Scientist: The target is a cupin type-2 domain-containing protein: MSDTPSADTDADDSPFGHTHFVDDDCLASPPAGKVVRFRERPDDPETDPLRFDMWLAAEGSHGPMRHVHPEQVERLSVQSGTMGITHEGDRRQLTAGATAVVPAGDVHRFWNAGDDVLHVRGSVTPGLRTEQFMRVTYGLARDGAPVTPSGMPLNALRLAVLLDEFDDMLLLAHLPMWLQLLGIRTTAVLGRAVGYDNRYPEYLPVRRE

The starting antibody Fv, numbered sequentially along each chain, is: VH: QVQLQESGPGLVKPSETLSLTCTVSGFNVFLRRYHWVRQAPGKGLEWLGVIKFKGRTHYNTPFTSRLTISVDTSKNQFSLKLSSVTAADTAVYYCAREEEPALEHWGQGTLVTVSS VL: EIVLTQSPDFQSVTPKEKVTITCRASQSVRSYLHWYQQKPDQSPKLLIKHASTLMSGIPSRFSGSGSGTDFTLTINSLEAEDAATYYCQQSYSKPWTFGQGTKLEIK

The predicted pose of the binder on its target:
Amino acid sequence: MSDTPSADTDADDSPFGHTHFVDDDCLASPPAGKVVRFRERPDDPETDPLRFDMWLAAEGSHGPMRHVHPEQVERLSVQSGTMGITHEGDRRQLTAGATAVVPAGDVHRFWNAGDDVLHVRGSVTPGLRTEQFMRVTYGLARDGAPVTPSGMPLNALRLAVLLDEFDDMLLLAHLPMWLQLLGIRTTAVLGRAVGYDNRYPEYLPVRRE
Amino acid sequence: QVQLQESGPGLVKPSETLSLTCTVSGFNVFLRRYHWVRQAPGKGLEWLGVIKFKGRTHYNTPFTSRLTISVDTSKNQFSLKLSSVTAADTAVYYCAREEEPALEHWGQGTLVTVSS
Amino acid sequence: EIVLTQSPDFQSVTPKEKVTITCRASQSVRSYLHWYQQKPDQSPKLLIKHASTLMSGIPSRFSGSGSGTDFTLTINSLEAEDAATYYCQQSYSKPWTFGQGTKLEIK
């Protein structure tokens, strides 16, 4: 009998024995306890989904605030572990085989509700620039920028510049939308004036479209 | 329960601007994607255009010079303006909300007649 | 622009029979093809999205199939309330386009 399980990646592929995958399709945010692997990129970002796997560590999670995706439907299929989800006020726990669908504009959050690594296979449709947004946020967290438990920059000027650049990714549910957008735009002006980057090309691979 | 309701004048003179408003109830108009579709009497459905988050639009090719779709978040409405109308623009006009990426929620439709 | 051609344009059908409506796209739309029902003096109603996903509240006698360029809407046992005009619609590429419609009548 062979005892080399790492030689053949199985269905329980878990990256948390490793802080970073070695290929271009995987991102790690060790401070947030998150890893993502991109499975399928959109041919047309305005129509096609971005499909991915995500692994969330069981410990240290505080979960993100409730938020919305303005234009994207998010689908999350639990592969292993237990996913907690709040969707439009309804709280559920989902285990392997279950799928959650979050339409665009619906308030939601999800987290690891179990004692094991949570593995979720997901998609956002349309994909838009979600991969680029994840590469920047995961890269900043990996490279030591102060971040929230969910992996978003703590520096308000940096965060505002990032959200203004990626202005279709998410909005927080507890603030009026116009107030958020106004605050982000005005704060981003200040952030750029003091020299915060808006694109972070060092985290983005060159791609032909 | 999302509800959409078209409103505006039922009669418009040739060469003038057709102006319609869709009032959205039960959901924030700022989120998701909203469309205008029309149907001339006895004819099929014709897609006119879409307005998306932040007011971004895409119009069907024949209408790019005449069509404007806009949003008024304070009234939870989005609007259609079609300039320089002719009798060919006589139709029932529908507003609709996109749901991944089909048109799941429709208004009741409003007939607009272009006549002298 | 992607042209959708439906067949037949019109069909008079006896109740309880099976009805098949086809939609052919001028180029691949993958599975971004949707079916609508429109009864007289009513708004279109989404029946099926993504070629085969039946919408909540739509009777199970309706089904859709196909991918790429060739799509089919099937009504397994036609009922009188199914008399309507049926449209296919693609959302793969803008501008979005509809088929010309298929009118079903009960006879």

All structures and binding effects discussed here come from prediction, not measurement.

Give me a call on VH Phe53 to His with VL Arg30 to Asn: keep, cut, or indifferent?

Colleague: Cut; predicted binding worsens. VH Phe53 rests against target Pro70, Glu71, Asp168, Leu171 and Leu181, while VL Arg30 forms salt bridges with target Asp43 and Asp48. The variant has no reliable pose, and either the smaller, more polar ring or the lost charge could be responsible.

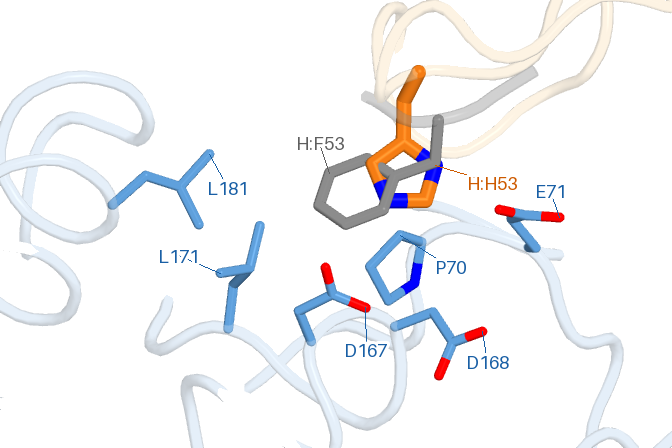
VH Phe53 to His, overlaid on the parent pose (old side chain gray, new orange), with target residues including Pro70, Glu71 and Leu171 in blue. Each close-up shows one of several predicted models, with close polar atoms joined by dashes; a bond that most other predictions lack is treated as absent in the text.

Scientist: How does VL Arg30 to Gly alone compare with the parent sequence, our best so far?

Colleague: Its predicted affinity falls short. Glycine has no side chain to reach target Asp43 and Asp48, and no convincing complex forms, suggesting that those salt bridges help anchor VL.

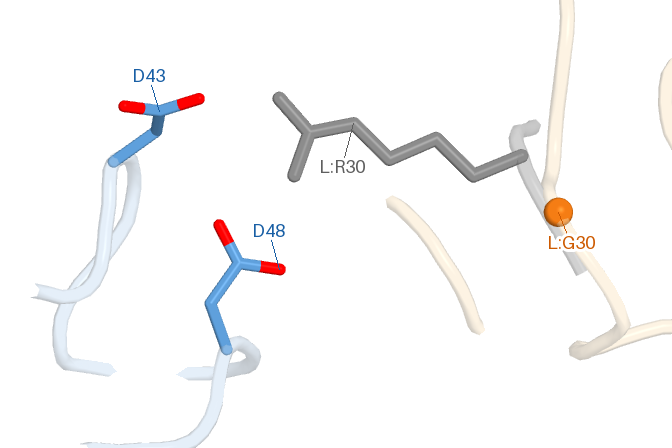
VL Arg30 to Gly, with target Asp43 and Asp48.

Scientist: Does VH Phe27 to Trp with VL Ser91 to Arg make the binder stickier?

Colleague: No, it is modelled as less sticky. VH Phe27 lies against target Gly105, and VL Ser91 just grazes target Thr47. Either larger replacement might crowd the interface, but without a dependable pose the cause stays open.

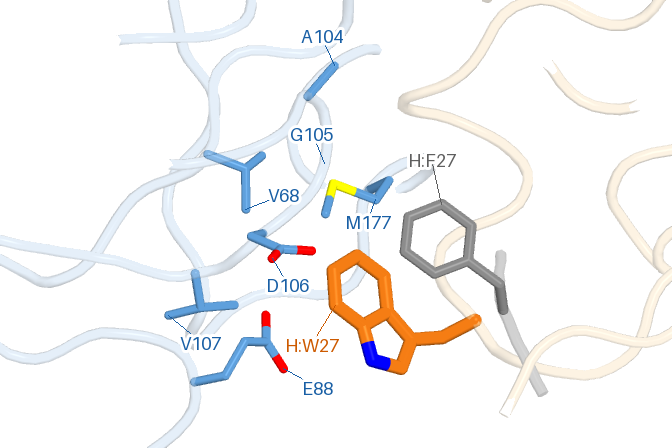
VH Phe27 to Trp, overlaid on the parent pose near target Ala104, Gly105 and Asp106.

Scientist: Is VH Arg32 to Leu bad news for binding?

Colleague: Yes, predicted binding suffers. This CDR-H1 arginine hydrogen-bonds to the backbones of target Pro70 and Ala104, touches Pro103 and Ala104, and pairs with Asp106. The variant's placement is uncertain, perhaps because leucine lacks arginine's reach and polar tip.

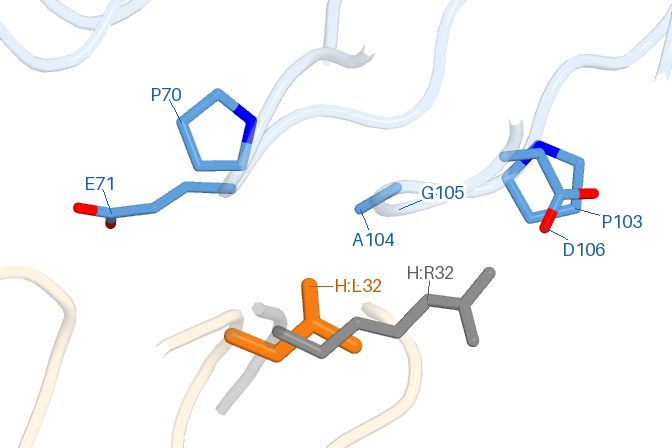
VH Arg32 to Leu, with target Pro70, Pro103, Ala104 and Asp106.

Scientist: Explain what VH Phe30 to Tyr with VH Leu31 to Asp does.

Colleague: It impairs computed binding and leaves no trustworthy pose. In the parent sequence, VH Phe30 meets target Met177 and Leu181, and VH Leu31 meets target Pro70, Gly105 and Met177. Burying a charge on that nonpolar surface is probably costly, though tyrosine's hydroxyl may also contribute.

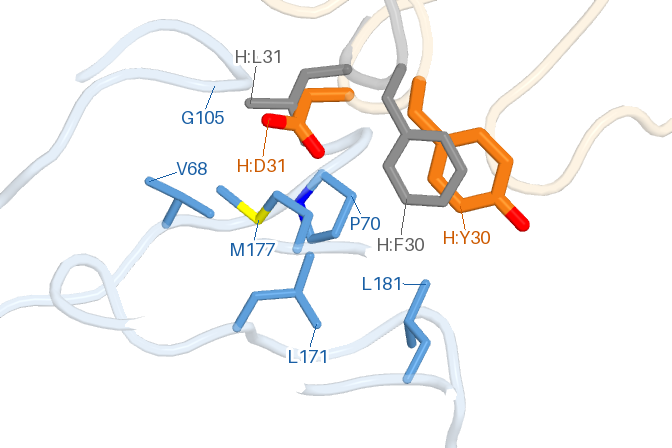
VH Phe30 to Tyr and Leu31 to Asp, overlaid on the parent pose near target Pro70, Met177 and Leu181.

Scientist: Would VH Phe53 to Val be preferred over the parent sequence?

Colleague: No, the parent sequence is predicted to bind better. The variant cannot be placed with confidence. Valine is hydrophobic but probably too short to cover the ring's patch, which includes target Pro70 and Leu171.

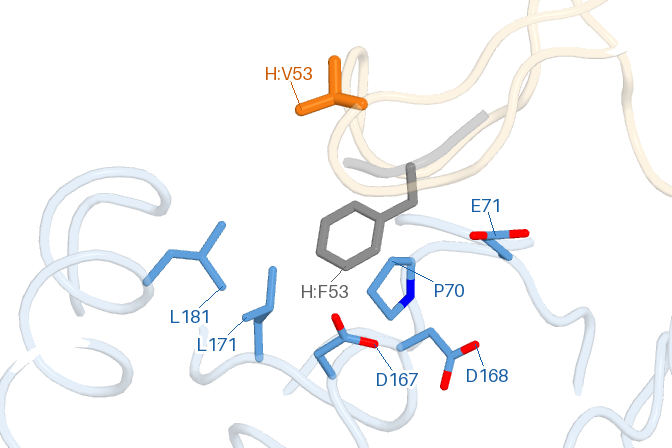
VH Phe53 to Val, overlaid on the parent pose near target Pro70, Leu171 and Leu181.

Scientist: Keep or cut VH Asn28 to Val with VH Arg56 to Asn?

Colleague: Cut; modelled binding worsens, with no settled pose. VH Asn28 only brushes target Met177, whereas VH Arg56 in CDR-H2 pairs with target Asp167 and Asp168. Losing that charge is a plausible cause, but neither change is tested alone.

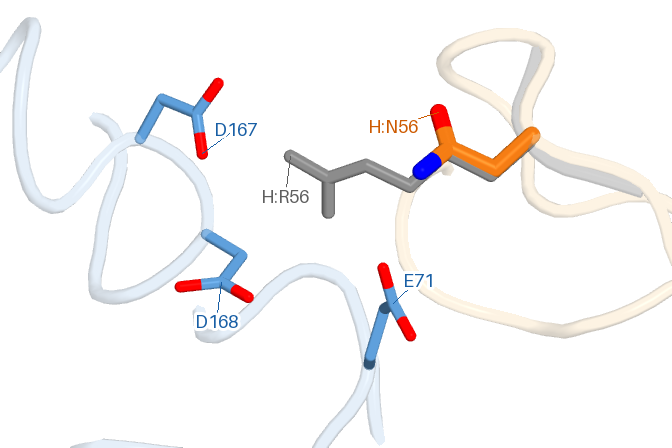
VH Arg56 to Asn, overlaid on the parent pose near target Glu71, Asp167 and Asp168.

Scientist: How does VH Arg33 to Asp compare with the parent sequence?

Colleague: It falls short in predicted affinity. The arginine forms salt bridges with target Glu46 and Glu71. Aspartate would likely repel both, which may explain why no clear pose emerges.

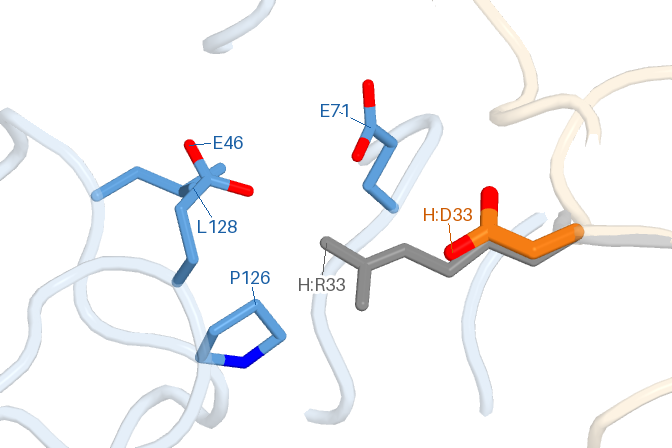
VH Arg33 to Asp, overlaid on the parent pose near target Glu46 and Glu71.

Scientist: Does VL Tyr32 to Asn make the binder stickier?

Colleague: No, it is expected to be less sticky. This CDR-L1 tyrosine leans on target Thr47 and hydrogen-bonds to Asp48. Asparagine is probably too short to do both, although the variant's pose is too uncertain to tell.

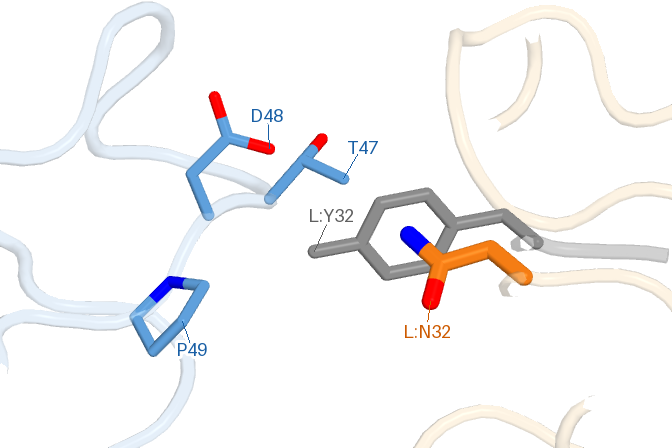
VL Tyr32 to Asn, with target Thr47, Asp48 and Pro49.

Scientist: Is VH Arg32 to Leu with VH Glu100 to Trp bad news?

Colleague: Yes, computed binding suffers, again without a reliable pose. VH Glu100 in CDR-H3 touches target Val73 and forms a salt bridge with Arg75, which tryptophan cannot make. Since the leucine change is unfavorable alone, tryptophan's share is unknown. The starting design remains the parent sequence.

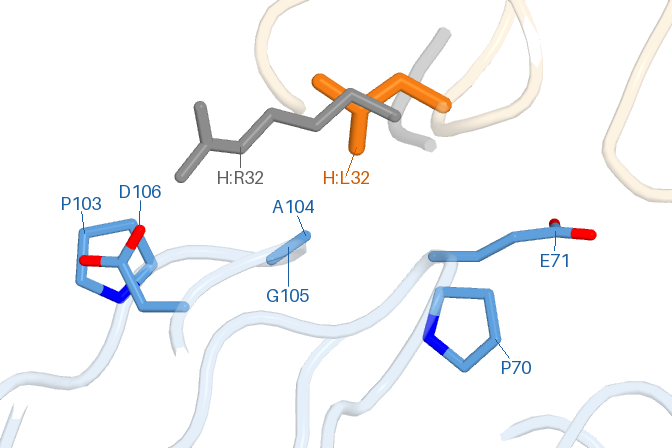
VH Arg32 to Leu in the paired variant, with target Pro70, Ala104 and Asp106.

Scientist: Explain what VL Tyr92 to Arg does to binding.

Colleague: It greatly enhances predicted binding, and this variant becomes the parent sequence. The CDR-L3 tyrosine hardly reaches target Thr47 and Asp48; arginine forms a salt bridge with Asp48, so more positive charge seems to suit this acidic loop. Elsewhere, VH Arg33 gains packing against target Glu71, while VH Arg32 loses its contact with target Pro103 and its bridge to Asp106, which therefore look dispensable here.

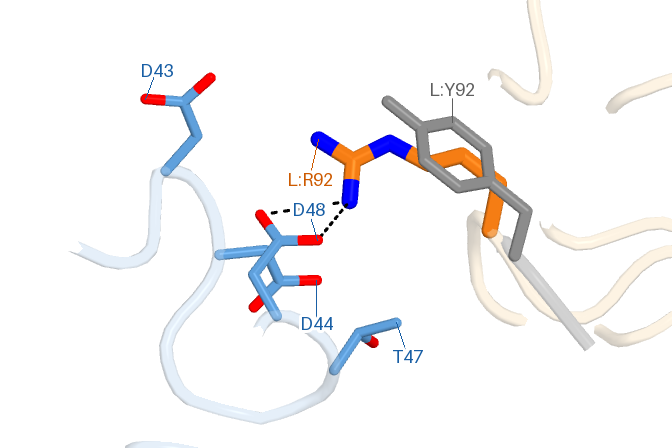
VL Tyr92 to Arg, with target Asp43, Asp44, Thr47 and Asp48.

Scientist: Would VH Pro101 to Ile be preferred over that new parent sequence?

Colleague: Yes, it is predicted to bind better, and it carries forward. Proline makes no lasting contact, whereas isoleucine nestles against target Thr47 and Pro126. Nearby, VH Glu99 gains contacts with target Val73 and Pro103 and a hydrogen bond to the Ala104 backbone. Replacing proline may both add nonpolar contact and let CDR-H3 settle closer.

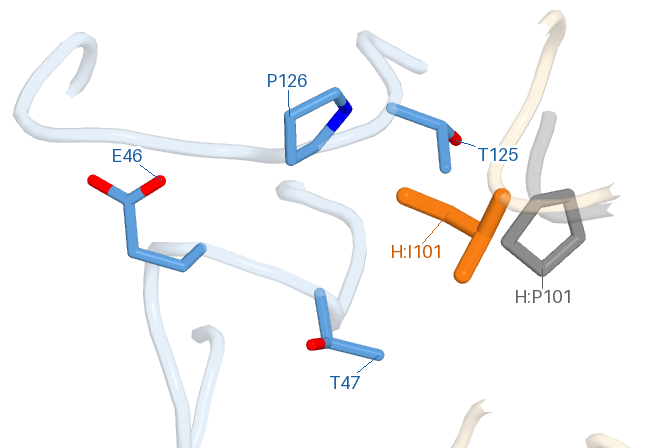
VH Pro101 to Ile, with target Thr47, Thr125 and Pro126.

Scientist: Give me a call on VH Asn28 to Val with VL Arg30 to His.

Colleague: Cut; predicted binding worsens. Neither new residue stays in contact with the target. VH loses only a glancing touch on target Met177, but VL loses its bridges to target Asp43 and Asp48. Histidine is mostly uncharged, so lost attraction would fit all the replacements of VL Arg30.

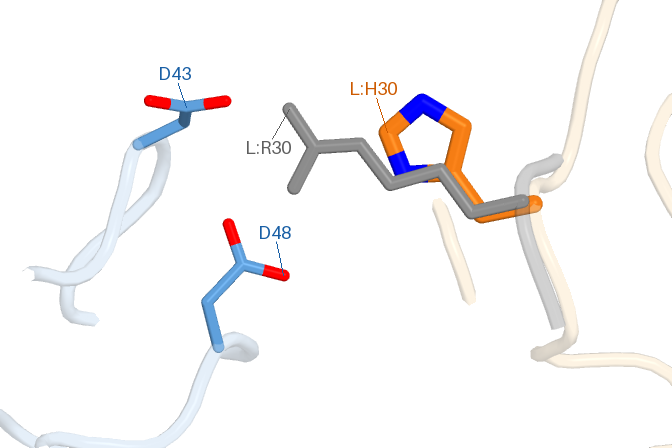
VL Arg30 to His, with target Asp43 and Asp48.

Scientist: How does VH Phe30 to Gly with VL Lys94 to Leu compare with the parent sequence?

Colleague: It outperforms it in predicted affinity, so both changes stay. Glycine gives up the ring's packing against target Met177 and Leu181, merely skimming Met177. VL position 94 has no steady contact as either lysine or leucine. The contacts do not explain the gain, and neither change can take the credit alone.

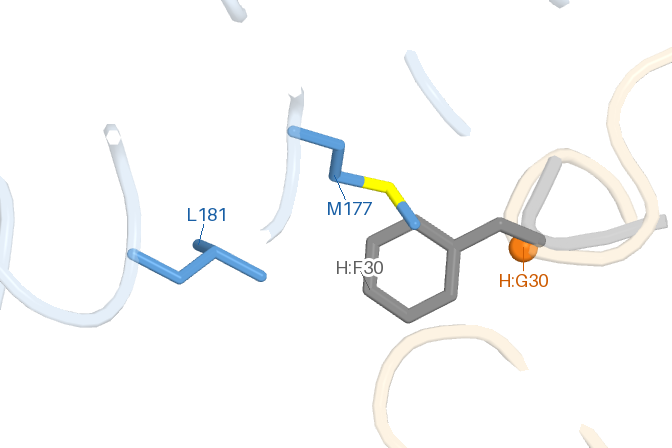
VH Phe30 to Gly, with target Met177 and Leu181.

Scientist: Which variant is best overall?

Colleague: That last one, combining VL Arg92 and Leu94 with VH Gly30 and Ile101. Its pose is confident, and it is predicted to bind far better than the start: VH: QVQLQESGPGLVKPSETLSLTCTVSGFNVGLRRYHWVRQAPGKGLEWLGVIKFKGRTHYNTPFTSRLTISVDTSKNQFSLKLSSVTAADTAVYYCAREEEIALEHWGQGTLVTVSS VL: EIVLTQSPDFQSVTPKEKVTITCRASQSVRSYLHWYQQKPDQSPKLLIKHASTLMSGIPSRFSGSGSGTDFTLTINSLEAEDAATYYCQQSRSLPWTFGQGTKLEIK

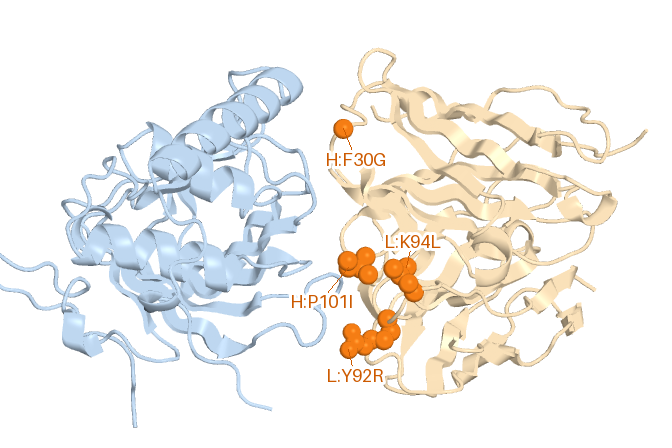
The final complex, with the target pale blue, the binder pale orange and side chains that differ from the start as orange spheres.

Scientist: What does this target want from a binder?

Colleague: The predictions favor positive side chains facing its acidic loops. VL Arg30 pairs with target Asp43 and Asp48, and VL Arg92 with the latter. VH Arg33 and Lys52 meet target Glu46, and VH Lys54 meets target Asp167. VH Arg33 also holds target Glu71, while VH Arg56 ends up bridging both glutamates instead of its original aspartates.

They also favor aromatic rings at VH 53 and VL 32, isoleucine at VH 101, and arginine at VH 32 to hydrogen-bond with the target backbone. Nonpolar VH Phe27 and Leu31, and VH Glu100 opposite target Arg75, look worth keeping, though that evidence comes from paired changes. VH 30 can do without its ring, at least alongside VL Leu94.

The predictions argue against removing or reversing the positive charges at VL 30 and VH 32 and 33, or shrinking the rings at VH 53 and VL 32.